# Fitting an antibody to the helix and loops of D-ribose pyranase

How does an antibody grip a surface where small hydrophobic side chains lie among charged ones and bare stretches of backbone? It has to cover the greasy patches while giving the polar groups something in return for the water they lose. That is the problem at this site on D-ribose pyranase, from a Terrabacteria group organism. All structures and binding outcomes here are computed, and none is measured.

Target sequence: MLRTGILHPELGAWLARLGHHDRLLISDAGYPMVPGAARIDLGFAPGRPGLLEVVEAVVAVLPLERVWVAAELPEQQPGFFRHLEALLPAGVPVERLADHETFKATAAGVPLMVRTGEFTPFANCLLECGVGF

Starting antibody Fv: VH: DVQLQESGPSLVKPSQTLSLTCSVTGDSIRNGFWSWIRKFPGNRLEYMGYVQNKKYKYYNPSLKSRISITRDTSKNQYYLDLNSVTTEDTATYYCANLLLSYWGQGTLVTVSA VL: DIVLTQSPATLSVTPGNSVSLSCRASQSDDPVIHWYQQKSHESPRLLIKYEDELVSGIPSRFRGRGRGTRFRLSINSVETEDFGMYFCQQATRGRRTFGGGTKLEIK

Predicted structure:
Amino acid sequence: MLRTGILHPELGAWLARLGHHDRLLISDAGYPMVPGAARIDLGFAPGRPGLLEVVEAVVAVLPLERVWVAAELPEQQPGFFRHLEALLPAGVPVERLADHETFKATAAGVPLMVRTGEFTPFANCLLECGVGF
Amino acid sequence: DVQLQESGPSLVKPSQTLSLTCSVTGDSIRNGFWSWIRKFPGNRLEYMGYVQNKKYKYYNPSLKSRISITRDTSKNQYYLDLNSVTTEDTATYYCANLLLSYWGQGTLVTVSA
Amino acid sequence: DIVLTQSPATLSVTPGNSVSLSCRASQSDDPVIHWYQQKSHESPRLLIKYEDELVSGIPSRFRGRGRGTRFRLSINSVETEDFGMYFCQQATRGRRTFGGGTKLEIK
């Protein structure tokens, strides 16, 4: 049985298992390995899948408490950041971490990293799961 | 495939509460964000708000004191309640997902004495 | 919130001709703009997301463009199936508001 929006069986299984306050990293193609995290590599060609389409599919099935990005994203890629924000519910806070190094430190210890084919610099986001009921 | 279907009364009297149901099939509503939108005579669209659960909701400020959007995951349904309606609330009401990429067929609700 | 003003309100066109529909935002916050089509007796259908990204399954004669406060939807060589209402919709910071719509009708 296939769920709408996510056909990838391992990703679907992970999203069903994430609980309140669990965190998920969705990263660009060049993001370094997160030690200890399960990793799902979705990239199959340069730029594909893009980060925004992966985030769109995930937020359709994952309750959200909070989102983090590195401050370089809105500063250096403002159009991309505005598109990312448009995917999110209005009440979900989007926090800007001081820089990419702070983002990487904050993302340490996540149970799951989903690497996309995205080439836009700094196009990474950290999602905190909300309550499903 | 995900399908959304609106149901409820087609006629409501002024000052009453308009109550609609959206039945969702093909996916669980538990984790998604589910919206209500309406289209007035004259073709103006208004986004009314969404619900995910008791904690995560949004209501259009123009409707804030009158609107409630709730859900029942055991029935896989979510609901619109709009209090104290007037003839200005006559519209076609749609349920849809958060990103407005899936829409129900719409249901016309007329508010008249 | 941002007000979206669509013009013209009605556009009459002979099939085969090309048209351009306008959507203007009241503020220069760089809104995210999506475009919807609604034919008679149907629900709205998403055509263009993120100003210029064509949704899968939508014919390539539809194109979106714009930034800042001025956005356009173009239809090259209008077909009879294209007549109906067109709405721009902003989604900045998760808020959703619609323009007043443009009715595309046969001349």

Numbering runs sequentially along each chain. Antibody residues always carry VH or VL, and all others belong to the target.

At the start, VH surrounds Pro89 and Ala90 and reaches across to Glu65 and Val131, while VL lies along the helix bearing Arg82, His83 and Ala86. Each variant is built on the working design, the best so far, and compared with it.

## VH Y50L, VH L98P and VL G94Y

With these edits, the modelled complex seems far more loosely bound. VH Tyr50 and VH Leu98 ordinarily pack against Pro89, and VL Gly94 just brushes the same loop. The variant has no reliable pose, so lost packing and crowding by the new tyrosine are only possible causes.

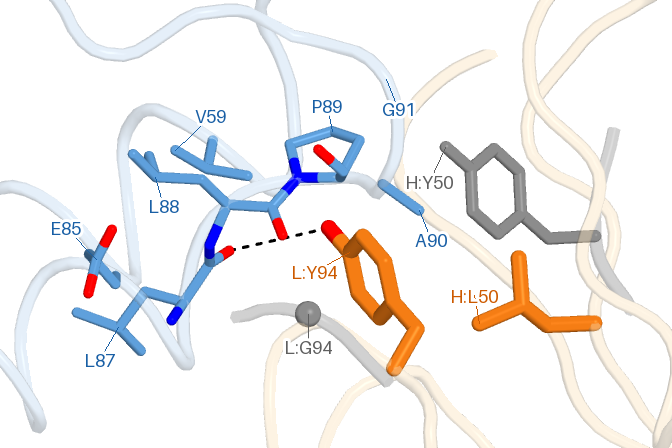
VL G94Y and VH Y50L near Leu88, Pro89 and Ala90, with old side chains gray, new ones orange and target residues blue. Throughout, dashed lines are the polar contacts of just the one model drawn; some don't hold up in repeat predictions, and the text doesn't count them.

## VH Y58R, VL D30E and VL R93V

Were the binder to take on these edits, the predicted result would be a large loss of binding. VH Tyr58 normally covers Ala90, while VL Asp30 and VL Arg93 form salt bridges with Arg82 and Glu85. Valine cannot pair with a charge, but no clear pose emerges to show which edit matters.

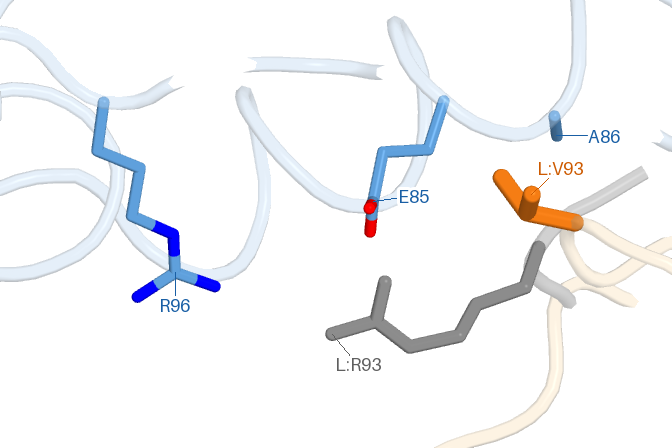
VL R93V beside the target's Glu85, Ala86 and Arg96.

## VH N31Q, VH Y56F and VL Y50R

This variant is predicted to bind more weakly than the working design. VH Gln31 still touches Val61 but loses asparagine's hydrogen bond to its backbone, and VH Phe56 lacks the hydroxyl that bonded to Glu65. VL Arg50 stays against His83 and gains a salt bridge to Glu56, apparently too little compensation.

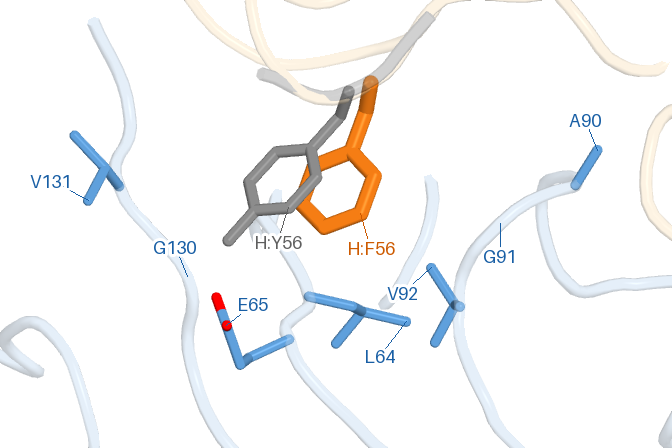
VH Y56F among Leu64, Glu65 and Val92.

## VH Y50K, VH L98D and VH L99K

With these edits, the predicted complex seems much looser, and its arrangement is uncertain. The original side chains pack on Pro89, Leu87 and Glu56. Putting three charges on this largely nonpolar patch probably costs too much in stripped water.

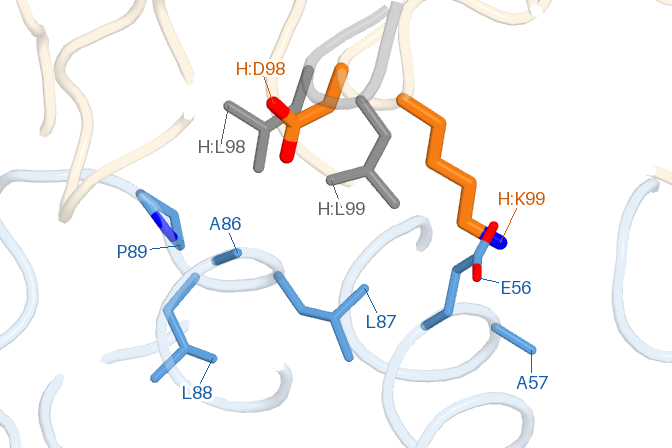
VH L99K and VH L98D near Glu56, Leu87 and Pro89, overlaid on the earlier design's pose.

## VH Y50F and VL R93K

Adopting this pair is predicted to improve binding. VH Phe50 keeps a ring against Pro89 but gives up the hydrogen bond to Ala90's backbone. VL Lys93 still packs on Glu85, with neither arginine's salt bridge nor its close approach to the target's positive Arg96.

Relieved repulsion may outweigh the lost bonds, and VH Lys55 also gains contact with Val131. Both edits enter the working design.

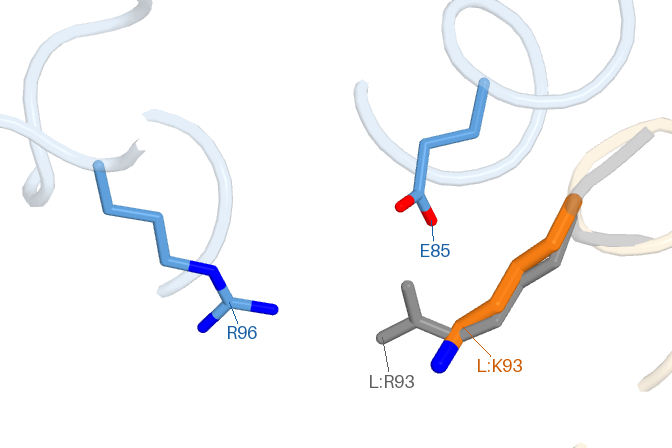
VL R93K beside the target's Glu85 and Arg96.

## VH S101P and VL A91Y

This variant is expected to bind far more weakly, and it has no well-defined pose. VH Ser101 has no steady target contact, and VL Ala91 only grazes Ala86. Proline may distort the loop, or tyrosine may find no room.

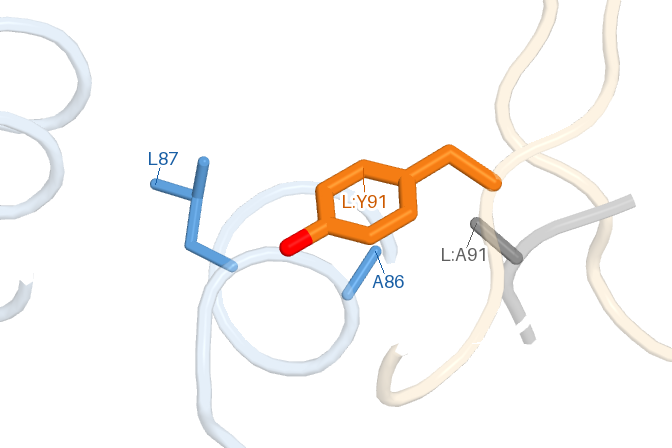
VL A91Y near Ala86 and Leu87.

## VL D30E and VL Y50L

With this pair, the modelled complex seems more tightly bound. VL Glu30 retains aspartate's salt bridge, packing and backbone hydrogen bond with Arg82. VL Leu50 takes over on His83, where VL Glu51 now packs too, while VH loses some contact with Pro63 and Val131.

These shifts do not clearly explain the gain, but both edits are carried forward. The earlier setback involving VL D30E may therefore owe more to its companions.

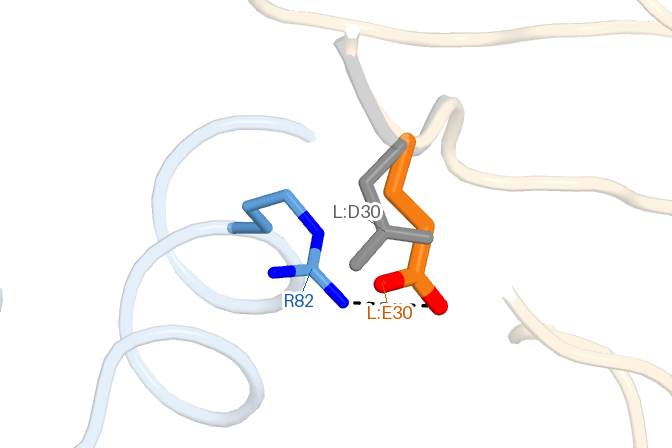
VL D30E beside Arg82.

## VH G32T and VH K55S

Making these edits is predicted to cost binding. VH Thr32, like the glycine before it, hardly meets the target. VH Ser55 touches Val131 but cannot replace lysine's salt bridge to Glu65, and VH Tyr56 loses its hydrogen bond there too. Leaving that carboxylate without either partner is a likely cause.

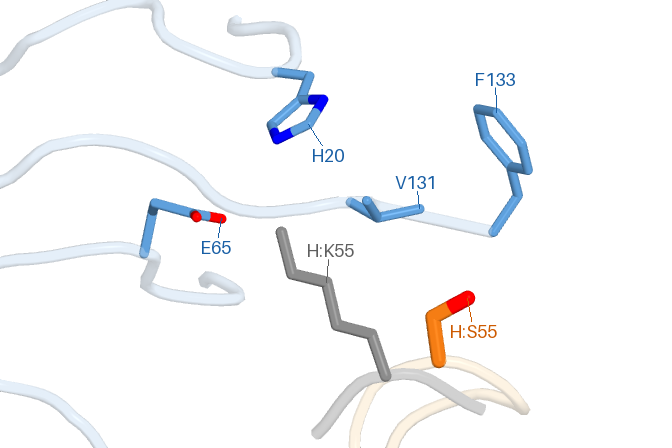
VH K55S near Glu65, Val131 and Phe133.

## VH N53Y and VL R95M

This variant is predicted to show much weaker binding. VH Tyr53 lies against Gly132 and Phe133 in place of asparagine's hydrogen bond to the Val131 backbone. VL Met95 loses arginine's faint contact with Ala90. The missing hydrogen bond is the more obvious suspect, although removing a charge could also matter.

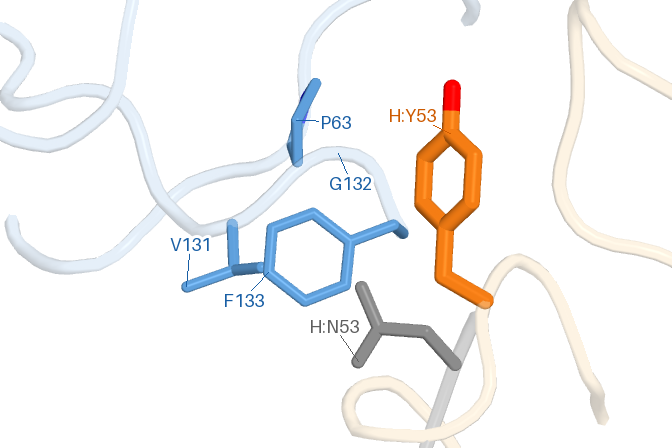
VH N53Y beside Val131, Gly132 and Phe133.

## VH L99F and VL E30Y

With these edits, the computed complex seems more loosely bound. VH Phe99 adds Ala60 to leucine's contacts with Glu56 and Leu87, but neighbouring VH Leu98 comes off Pro89. VL Tyr30 keeps the packing and backbone hydrogen bond with Arg82 and loses the salt bridge. The extra aromatic surface apparently does not repay these losses.

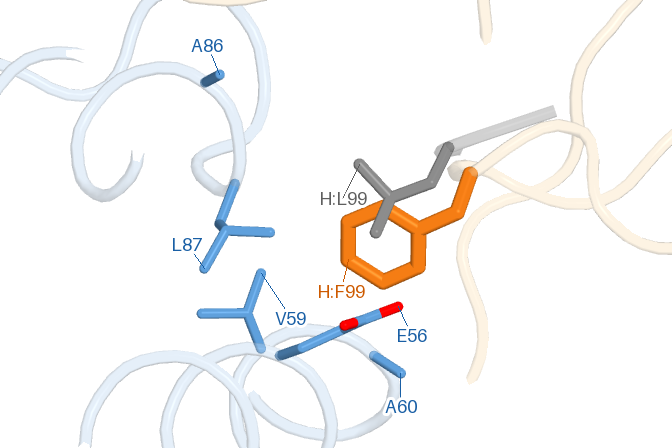
VH L99F among Glu56, Ala60 and Leu87.

## VH N53T and VH Y58I

Were the binder to take on this pair, predicted binding would fall sharply. VH Ile58 still covers Ala90, while VH Thr53 trades the Val131 hydrogen bond for packing on Gly132 and Phe133. Unedited VH Lys55 and VH Tyr56 both lose their bonds to Glu65, suggesting that the whole CDR-H2 loop sits differently.

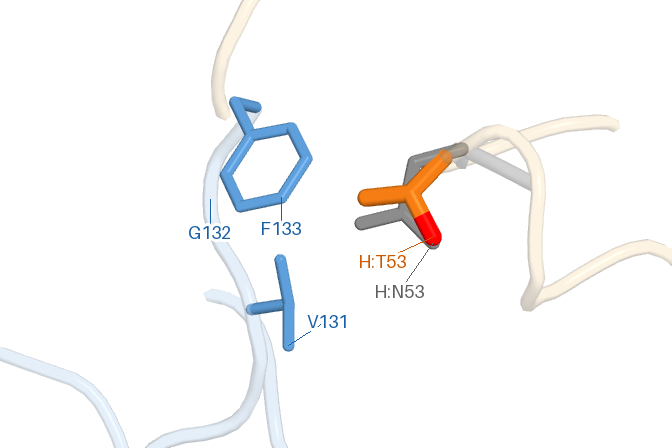
VH N53T beside Val131, Gly132 and Phe133.

## VL V32Y and VL L50I

This variant is expected to bind much more weakly. VL Val32 normally nestles among Arg82, His83 and Ala86, with VL Leu50 also on His83. A bulky ring or a shifted branch could spoil the fit to this helix, though the model gives no trustworthy placement to confirm it.

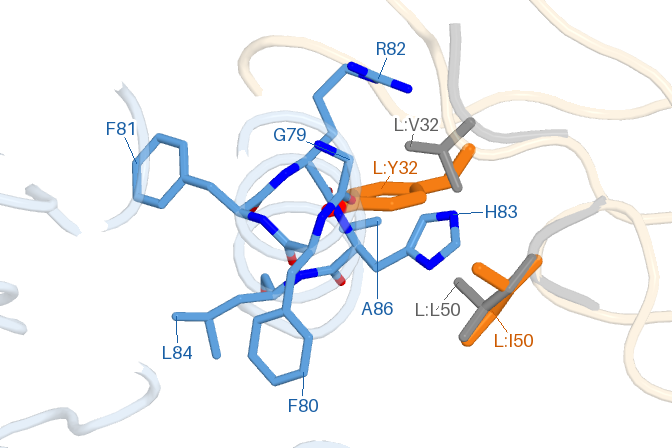
VL V32Y and VL L50I near Arg82, His83 and Ala86, overlaid on the earlier design's pose.

## VH R30N and VH N53I

With this pair, the modelled complex seems less tightly bound. VH Asn30 loses arginine's contact with Gly132. VH Ile53 packs on Val131 and Phe133, but its side chain cannot hydrogen bond. Again, packing seems a poor substitute for asparagine's amide.

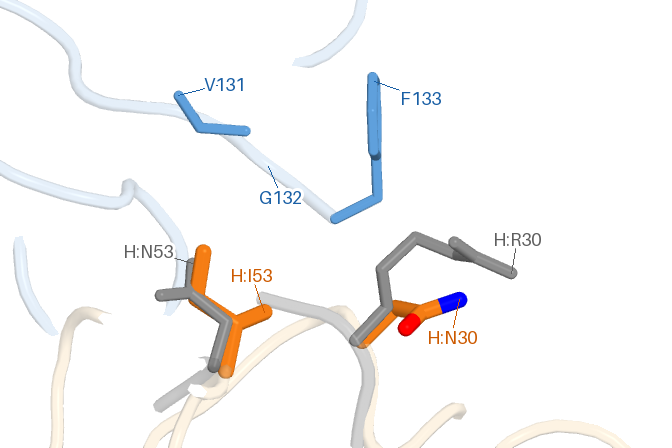
VH N53I and VH R30N near Val131, Gly132 and Phe133.

## VH N31Q, VH N53D and VL L50I

Adopting these edits is predicted to bring a large loss of binding, and the pose is unresolved. The original residues contact Val61, Val131 and His83, respectively. Aspartate has asparagine's shape but cannot donate a hydrogen bond to a backbone carbonyl. That may contribute, although both other edits have also appeared in variants predicted to fare worse.

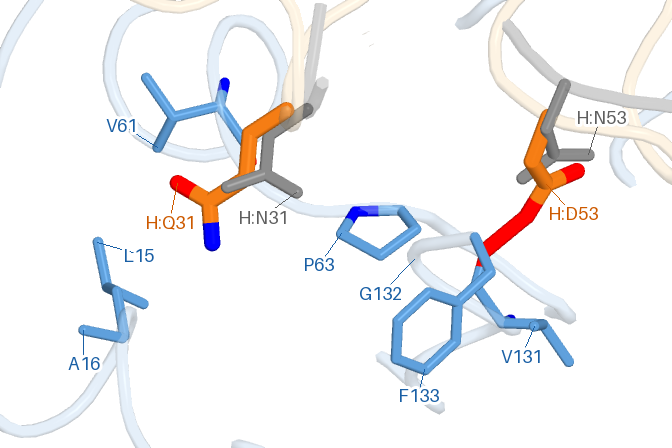
VH N31Q and VH N53D near Val61, Pro63 and Val131.

## VH Y56F, VL V32E and VL E51Q

This variant is expected to bind far more weakly than the working design. It removes the VH Tyr56 hydroxyl that bonds to Glu65, puts a charge in VL Val32's niche on the helix, and neutralizes VL Glu51, a hydrogen-bond partner of His83. With no convincing pose, the effects cannot be separated.

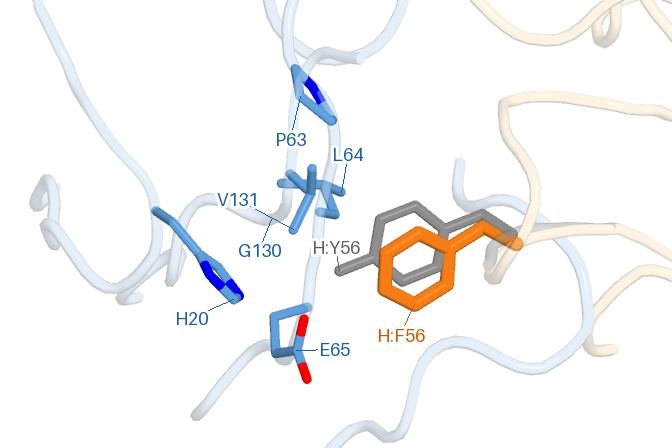
VH Y56F near Leu64, Glu65 and Gly130, overlaid on the earlier design's pose.

## VH F33I, VL I33L and VL L50Y

With these edits, the predicted complex seems tighter. VH Ile33 replaces phenylalanine on Pro89, the restored VL Tyr50 packs on His83, and VL Leu33, like its predecessor, has no steady target contact.

VH Gly32 gains a backbone-to-backbone hydrogen bond with Ala60, perhaps because its smaller neighbour lets the loop approach. VH also gains packing on Pro63 and Val131, while VL Lys49 loses its salt bridge to Glu56 and VL Glu51 its packing on His83. All three edits join the working design.

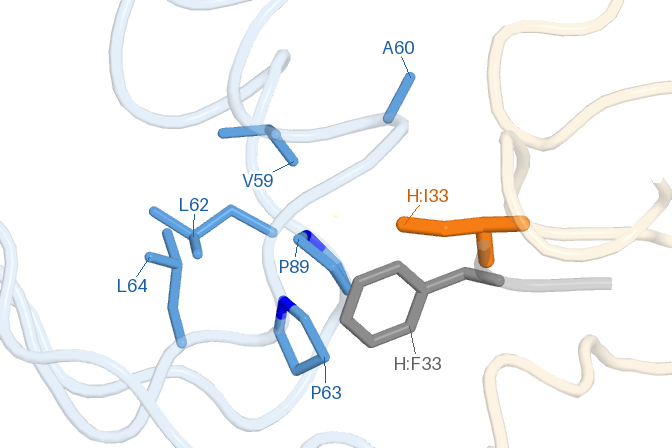
VH F33I near Ala60, Pro63 and Pro89.

## VH Y102I and VL A91F

Taking on this pair would mean a large predicted loss of binding, with no dependable pose. VH Tyr102 ordinarily packs on Thr4, and VL Ala91 sits just within reach of Ala86. Both rings tried at VL 91 accompany steep losses, hinting at limited space, though neither is tested alone.

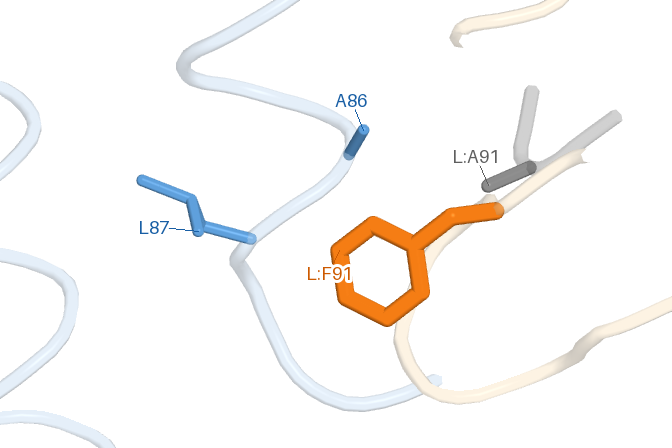
VL A91F near Ala86 and Leu87.

## What this target wants

The best design carries VH F33I, VH Y50F, VL D30E, VL I33L and VL R93K. It has a confidently modelled interface and is predicted to bind far better than the starting antibody.

Final sequence: VH: DVQLQESGPSLVKPSQTLSLTCSVTGDSIRNGIWSWIRKFPGNRLEYMGFVQNKKYKYYNPSLKSRISITRDTSKNQYYLDLNSVTTEDTATYYCANLLLSYWGQGTLVTVSA VL: DIVLTQSPATLSVTPGNSVSLSCRASQSDEPVLHWYQQKSHESPRLLIKYEDELVSGIPSRFRGRGRGTRFRLSINSVETEDFGMYFCQQATKGRRTFGGGTKLEIK

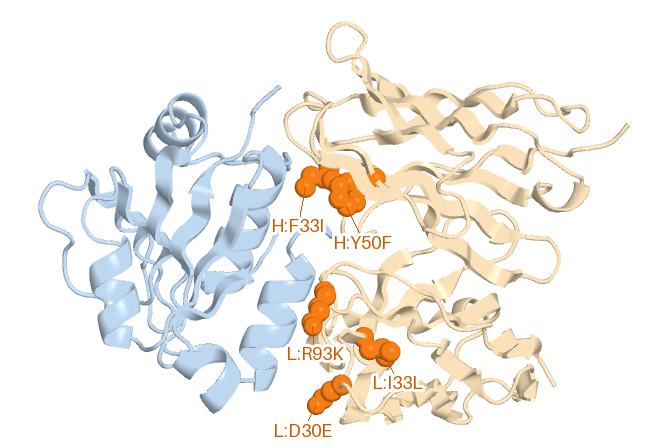
The final complex, with the target pale blue, the binder pale orange and side chains that differ from the start as orange spheres.

Because edits always come in groups, preferences at single positions are inferences. The predictions favor a nonpolar cradle for Leu87, Pro89 and Ala90, built from VH Ile33, VH Phe50, VH Tyr58, VH Leu98 and VH Leu99. Beside it they favor specific polar partners: VH Asn53 for the Val131 backbone, VH Lys55 and VH Tyr56 for Glu65, and the backbone of VH Gly32 for Ala60.

Along the helix, they favor an acid at VL 30 for Arg82, compact valine at VL 32, tyrosine or leucine at VL 50 with VL Glu51 for His83, and lysine at VL 93 against Glu85. They argue against charges in the cradle, rings at VL 32, VL 91 or VL 94, and trading the polar bonds at Val131, Glu65 or Arg82 for packing alone.